# Nanobody variants against an Actinokineospora oxidase-domain protein

Target sequence: MPPWTPVSTDQHPTDLLRLGFAEPPPATPPEERPREAPAPRQPVLDRLTTPMVELITRMDRVFLATAAADGECDFALCAGPPGFVHVLDDRRLACALVDPVPGLANLAANPRISVVLVDGRRGLHVNGHAGVVDDAWLRAAHPCLPPRFAGSRWVVVLVDEAYLHSGAFTG

Starting nanobody (VHH): QLQLVESGGGLVQAGGSLRLSCTASGSAEIMGWFRQGPGKEREFVASIDRDGTNTYYVDSVKGRFTISRDNAKNTLYLQMNSLKSEDTAVYYCAALDFLRRRIELHWGKGTRVTVSS

Here is the predicted structure of the unmutated complex.
């Protein structure tokens, strides 16, 4: 499987500031020149769309962010074969815990989670609430869970917000 | 907040039968039974979905135990046949709900089953 390629942030086009030169501001405040707007973001939805589901089912890694009750953050990689993230319906997904994932104990006291899936230059951001559920429980409700993950534990994510990221990087 | 009250436990001879009941104060998406034997961790026994279509059993009880629910009475049952000494445990009713922003697992206080040889 190809390694994840980090996103470079070595240039920020909207932060071009003209500092250090002696051009005084006008006597009346000018209408502030609009900063170059970031590329329009994809719509933020309260459910998973068909393109989002298609992206999820291909993934072999996801990034999870959790926080303790006191706000101490944890960020982890959860990896597995494609299909280890299973969509239960348009508001719920489940990630099989193929290997141990740090920070999941946070969910007992603070169920908030942020999930990011990256597929080349595209990404999916999911914010929601989560808990860890044993396979026997989840499979009783969802018998179509892939058999290869039988006996697993699952992080079940209840979707509050979902949106796609579009990369603006040009090579 | 969901209340679960078990009944039906007791002392039974090996090979015998018992029927456990669990009355719930409301309905839940999944209900099931767990058990905790002496000196052991709590383990899954059986589960059933809301309409009773899907059931799942731990291998050690398959064919001997039957889970069912009566939604009109908000009651969950576990019929235990061909009981073995290994089935001796406190049996807990449990319910799993997927709420809008929380996954909740509710537990009853348990009912003791003792299988004597």
């Amino acid at each position: 499987m190809p390694p994840w390629t980090p996103v470079s942030t070595d240039q920020h086009p909207t932060d071009l500031l003209r500092l250090g030169f002696a051009e005084p501001p006008p006597a009346t405040p000018p209408e502030e020149r609009p900063r170059e707007a970031p590329a329009p973001r994809q719509p933020v939805l309260d459910r998973l769309t068909t393109p989002m589901v298609e992206l999820i089912t291909r993934m072999d890694r996801v990034f999870l962010a959790t926080a303790a009750a006191d706000g101490e953050c944890d960020f982890a990689l959860c990896a597995g074969p494609p299909g280890f993230v299973h969509v239960l319906d348009d508001r719920r997904l489940a990630c099989a815990l193929v290997d141990p994932v740090p920070g999941l104990a946070n969910l007992a006291a603070n169920p908030r989670i942020s999930v990011v899936l990256v597929d080349g230059r595209r990404g999916l951001h999911v914010n929601g609430h989560a808990g860890v559920v044993d396979d026997a429980w989840l499979r009783a409700a969802h018998p179509c869970l892939p058999p290869r993950f039988a006996g697993s534990r699952w992080v079940v994510v209840l979707v509050d917000e979902a949106y796609l990221h579009s990369g603006a990087f040009t090579g | 907040q969901l209340q679960l009250v078990e009944s039906g436990g007791g002392l039974v001879q090996a090979g015998g039968s018992l029927r456990l009941s669990c009355t719930a104060s409301g309905s839940a998406e999944i209900m099931g039974w767990f058990r905790q034997g002496p000196g052991k961790e709590r383990e899954f026994v059986a589960s059933i979905d809301r309409d009773g279509t899907n059931t799942y059993y731990v291998d050690s009880v398959k064919g001997r135990f039957t889970i069912s629910r009566d939604n009109a009475k908000n009651t969950l049952y576990l019929q235990m046949n061909s009981l073995k000494s290994e089935d001796t445990a406190v049996y807990y009713c449990a319910a799993l709900d997927f709420l809008r922003r929380r996954i909740e697992l509710h537990w009853g206080k348990g009912t003791r089953v003792t299988v004597s040889s």

The target was an Actinokineospora protein containing a pyridoxamine 5'-phosphate oxidase N-terminal domain. The site combined a helix, Asp135 to Ala141, with strands bearing Arg92, His129, Gly131, Val133, Val156, Leu158 and Asp160. Initially, binder Ile30, Phe34, Ser47, Ala94, Leu96 and Leu105 surrounded target Trp137, while binder Phe98 and Ile103 lay against the strands.

None of these binders was made or tested, and all structures and outcomes were computed. Numbering is sequential along each chain rather than by an antibody scheme. All mutations were in the binder, and each variant was compared with the parent sequence, the best design up to that point.

## 1. Arg100→Pro

Arg100 sat near target Arg91, another positive charge. The predicted call for proline was no real change in binding, so the parent sequence stayed. Pro100 grazed target Leu158, and binder Ile103 gained target Val133, but binder Asn54 lost target Pro143. That loss may have offset any relief from repulsion.

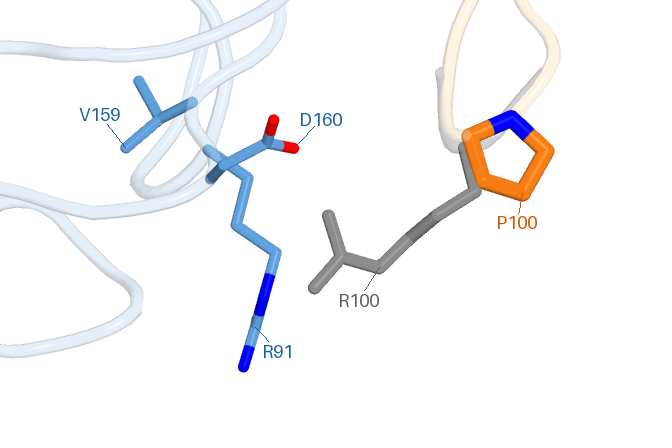
Arg100→Pro near target Arg91 and Asp160, with the old side chain gray, the new one orange and target residues blue. In every panel, a dashed line is a polar contact in that particular model; the text goes by what most predictions agree on, which may be fewer bonds.

## 2. Arg102→Glu + Ile103→Val

Arg102 only brushed target Leu158, whereas Ile103 rested against target Gly131, Val156 and Leu158. The change seemed to hurt predicted binding and was dropped. No reliable binding pose emerged. Either the charge reversal or the smaller hydrophobic side chain could have been responsible.

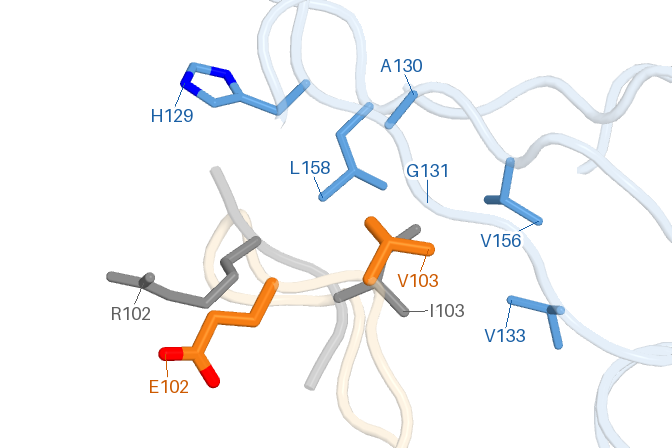
Arg102→Glu + Ile103→Val beside target Gly131, Val133, Val156 and Leu158.

## 3. Ser47→Thr + Tyr56→Leu

Ser47 lay against target Trp137, and Tyr56 hardly reached target Ala136. Modelled in complex, this variant was seemingly a stronger binder, and it became the parent sequence. Thr47 kept the Trp137 contact, both new residues met target Ala140, and binder Ile103 gained target Val133. Better nonpolar coverage of the helix may explain the gain, though neither mutation was tried alone.

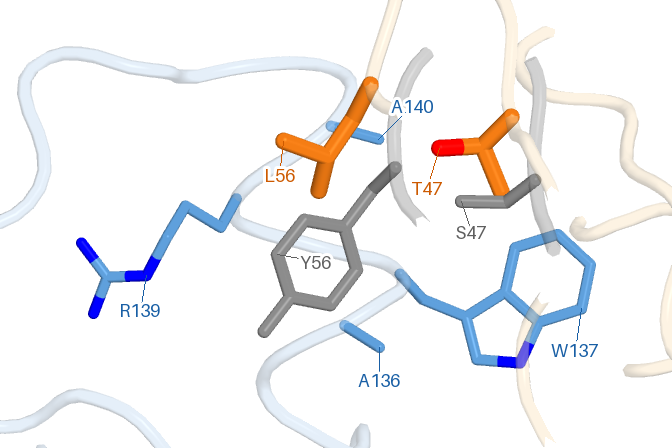
Ser47→Thr + Tyr56→Leu beside target Ala136, Trp137, Arg139 and Ala140.

## 4. Arg102→Gly + Ile103→Leu

Arg102 skimmed target Leu158, while Ile103 covered target Gly131, Val133, Val156 and Leu158. Applied to this binder, the pair was predicted to be highly detrimental to binding and was discarded. The variant could not be placed with confidence. Glycine may have loosened the loop, or leucine's different branching may have fitted the strands poorly.

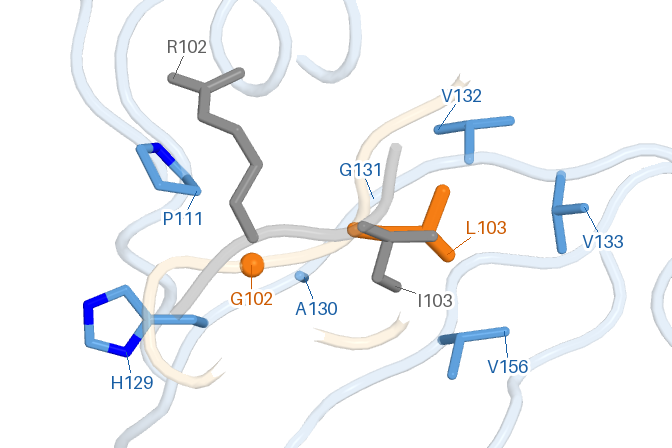
Arg102→Gly + Ile103→Leu near target His129, Gly131, Val133 and Val156.

## 5. Arg102→Met

Here Arg102, with its marginal contact to target Leu158, was changed alone. The predicted call was greatly reduced binding, and arginine stayed. The complex had no dependable pose. So slight a contact did not explain the loss; arginine may instead have supported the shape of the binder's loop.

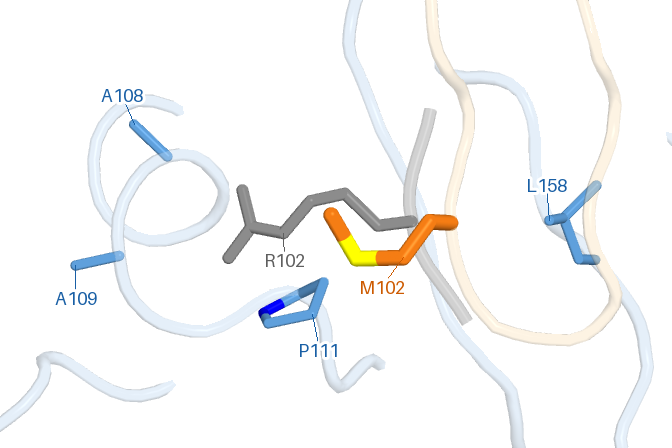
Arg102→Met near target Ala108, Ala109, Pro111 and Leu158.

## 6. Asp49→Ser + Leu99→Ile

Asp49 lightly touched target Ala141, as Leu99 did target Leu158. The change seemed to do nothing to predicted binding and was not kept. Ser49 grazed target Ala140 and Ala141, and Ile99 grazed Leu158, so both probably remained too peripheral to matter.

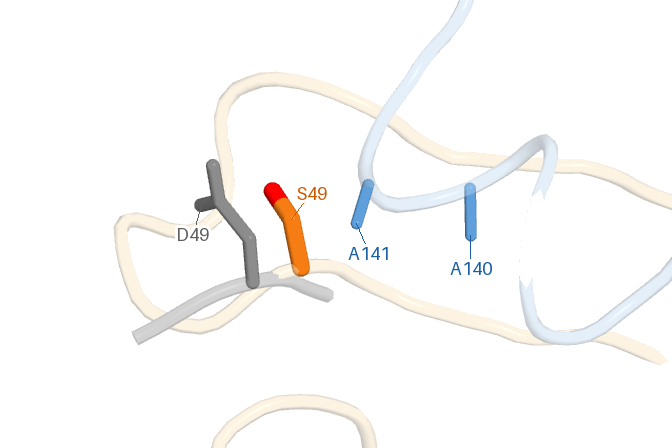
Asp49→Ser beside target Ala140 and Ala141.

## 7. Thr47→Ser + Leu105→Tyr

Both original residues contacted target Trp137, and Thr47 also met target Ala140. The modelled variant was seemingly no different as a binder, so the parent sequence stood. Tyr105 retained Trp137 and hydrogen-bonded to the backbone of target Asp134, while Ser47 only skimmed target Ala136 and Ala140. A gain and a loss may have cancelled.

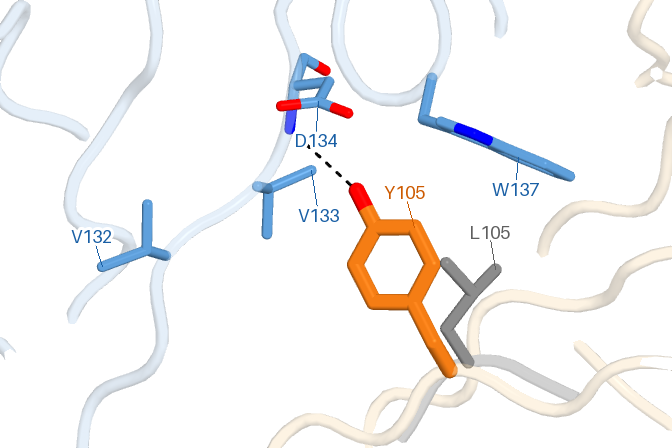
Leu105→Tyr beside target Val133, Asp134 and Trp137.

## 8. Glu29→Trp + Ile103→Leu

Glu29 formed a salt bridge with target Arg92, and Ile103 sat on the target's nonpolar strand patch. Together the mutations were predicted to be severely detrimental to binding and were dropped. No trustworthy pose was found. Tryptophan could not supply the salt bridge, but Leu103 had also featured in variant 4, so either mutation might have contributed.

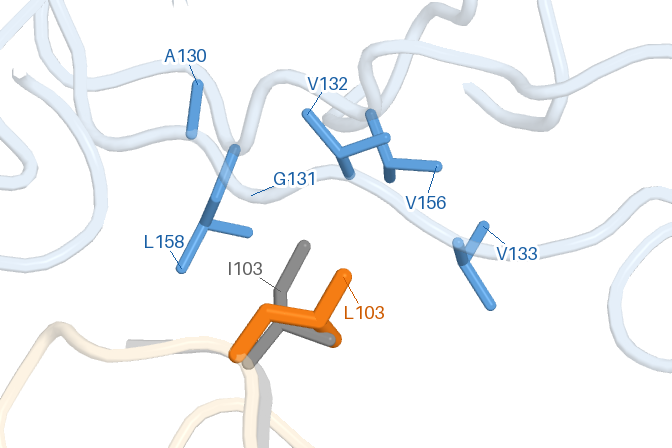
Ile103→Leu beside target Gly131, Val133, Val156 and Leu158.

## 9. Asp49→Asn

Asp49 made only glancing contact with target Ala141. The predicted call for asparagine was enhanced binding, and this became the parent sequence. Asn49 itself just brushed target Ala140, but binder Asn54 gained a hydrogen bond to that residue's backbone. The amide may have helped position the neighbouring loop. Losing the charge seemed an incomplete explanation, since variant 6 had also removed it.

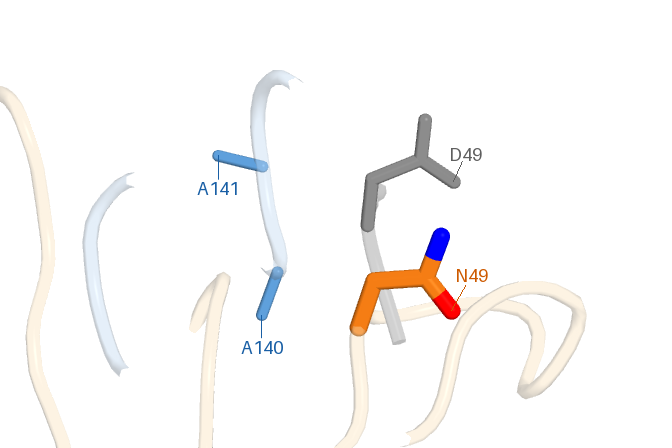
Asp49→Asn beside target Ala140 and Ala141.

## 10. Thr47→Ser + Arg101→Lys

Thr47 now contacted target Ala136 and Trp137 and hydrogen-bonded to the Ala136 backbone. Arg101 lay on target His129 and formed a salt bridge with target Asp160. The change seemed to hurt computed binding and was not carried forward. Lys101 kept His129 but lost the salt bridge, while Ser47 lost the hydrogen bond and close packing. Either loss could have mattered, although both substitutions were conservative.

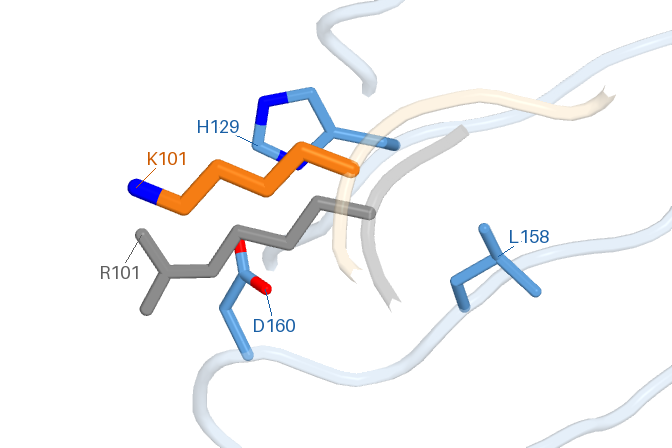
Arg101→Lys near target His129, Leu158 and Asp160.

## 11. Ile30→Arg

Ile30 nestled against target Trp137 and Ala141. Modelled with the target, the arginine variant was seemingly a far weaker binder and was set aside. Its placement was uncertain. A long, charged side chain probably suited this nonpolar spot poorly, because burying a charge without a partner is costly.

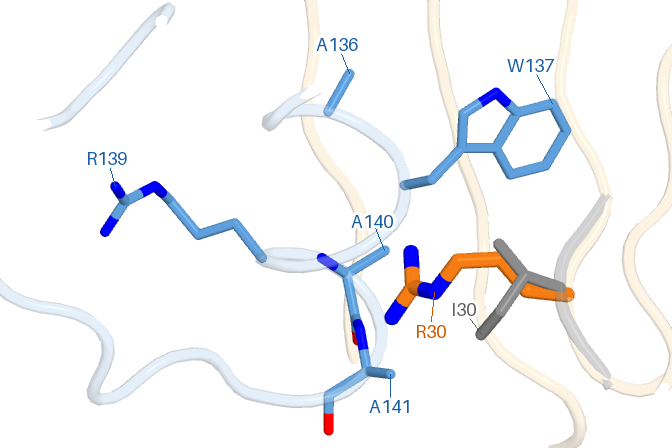
Ile30→Arg overlaid on the parent's pose, near target Trp137, Ala140 and Ala141.

## 12. Asn54→Asp + Phe98→Leu

Asn54 hydrogen-bonded to the target backbone at Arg139 and Ala140 and leaned on target Ala140 and Pro143. Phe98 contacted target Leu138 and Val156. The pair was predicted to be very detrimental to binding, and the parent sequence remained. No convincing pose resulted. Aspartate lacks asparagine's hydrogen-bond donor and leucine offers less surface than phenylalanine, so both were plausible causes.

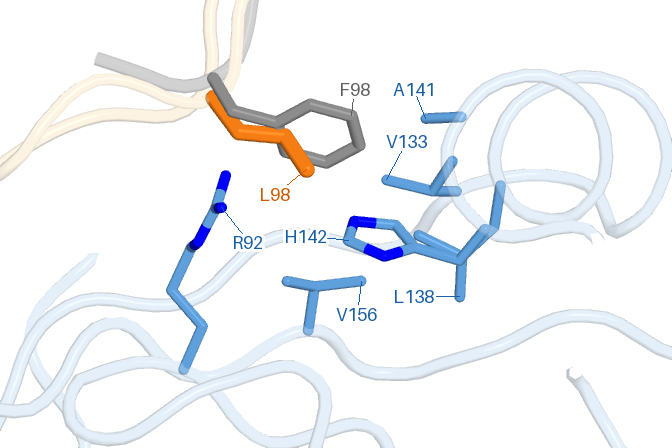
Phe98→Leu near target Arg92, Leu138 and Val156.

## 13. Ala95→Val

Ala95 scarcely reached target Trp137. The predicted call for valine was unchanged binding, and alanine stayed. Val95 was just as marginal, suggesting that the extra bulk added no useful packing. Binder Arg100 gained a salt bridge with target Asp160, without evident benefit.

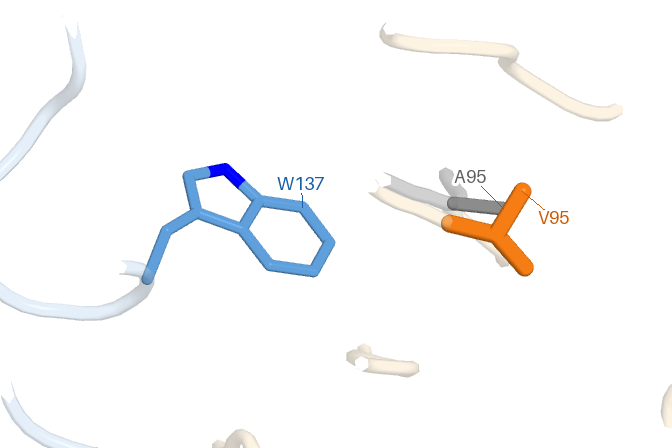
Ala95→Val near target Trp137.

## 14. Leu96→Met

Leu96 rested on target Trp137. The change seemed to do nothing for predicted binding and was not adopted. Met96 kept that contact and also reached target Val133. Either hydrophobic side chain apparently covered the tryptophan adequately.

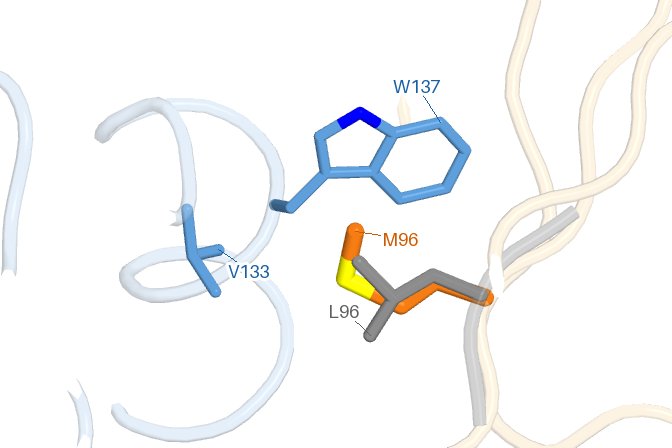
Leu96→Met beside target Val133 and Trp137.

## 15. Leu56→Tyr + Leu105→Asp

Leu56 lay across target Ala136, Arg139 and Ala140, and Leu105 touched target Trp137. In the modelled complex this variant was seemingly a stronger binder, and it became the parent sequence. The restored Tyr56 covered the same helix residues as leucine, while Asp105 made no persistent target contact. The larger ring may have fitted better with Thr47 and Asn49 present, but the contacts did not explain the gain, and neither mutation was isolated.

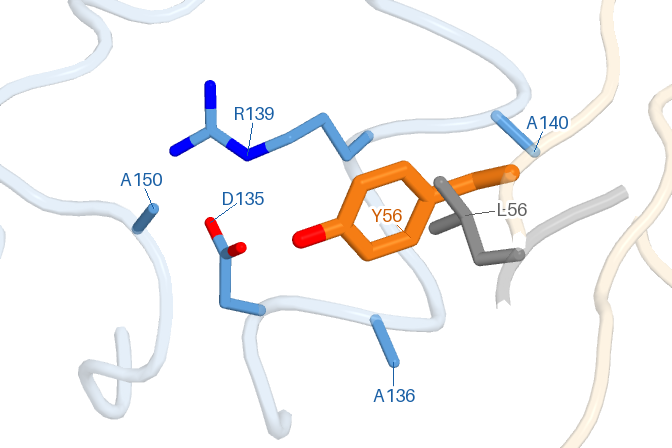
Leu56→Tyr beside target Ala136, Arg139 and Ala140.

## 16. Tyr56→Leu + Ile103→Tyr

Tyr56 covered target Ala136, Arg139 and Ala140, and Ile103 still met target Gly131, Val133, Val156 and Leu158. These mutations were predicted to be strongly detrimental to binding and were rejected. The binder had no reliable placement. Since earlier parents had accommodated Leu56, crowding by Tyr103 was the likelier, though unproven, cause.

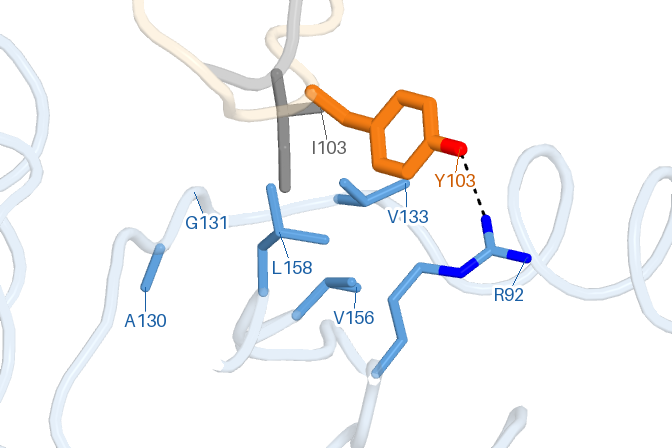
Ile103→Tyr near target Gly131, Val133, Val156 and Leu158.

## The best design and what the predictions favored

Variant 15 was the best overall: QLQLVESGGGLVQAGGSLRLSCTASGSAEIMGWFRQGPGKEREFVATINRDGTNTYYVDSVKGRFTISRDNAKNTLYLQMNSLKSEDTAVYYCAALDFLRRRIEDHWGKGTRVTVSS

It differed from the start by Ser47→Thr + Asp49→Asn + Leu105→Asp and was predicted to be a far better binder, with moderate confidence in its interface.

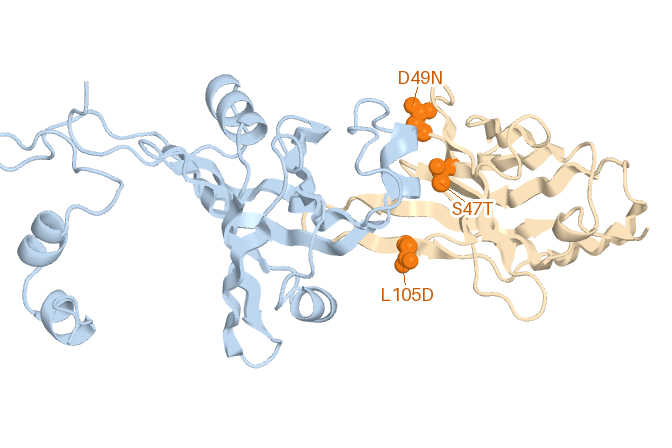
The final complex, with the target pale blue, the binder pale orange and side chains that differ from the start as orange spheres.

The predictions favored a largely nonpolar surround for target Trp137, supplied by binder Ile30, Phe34, Thr47, Ala94 and Leu96, with methionine tolerated at 96. Along the helix, they favored designs pairing packing from binder Phe44 and Tyr56 with neutral polar side chains: Thr47 bonding to the target backbone, Asn49 beside the helix and Asn54 against target Pro143. Binder position 105 did not need to be hydrophobic.

On the strands, the favored designs kept binder Ile103 on the nonpolar patch, aromatic Phe98 against target Val156, acidic Glu29 opposite target Arg92, and Arg101 on target His129. They also kept binder Arg102, despite its minimal contact. The clearest mutations to avoid were Ile30→Arg and Arg102→Met. Every variant replacing Ile103 was also predicted to bind less well, although each carried a second mutation.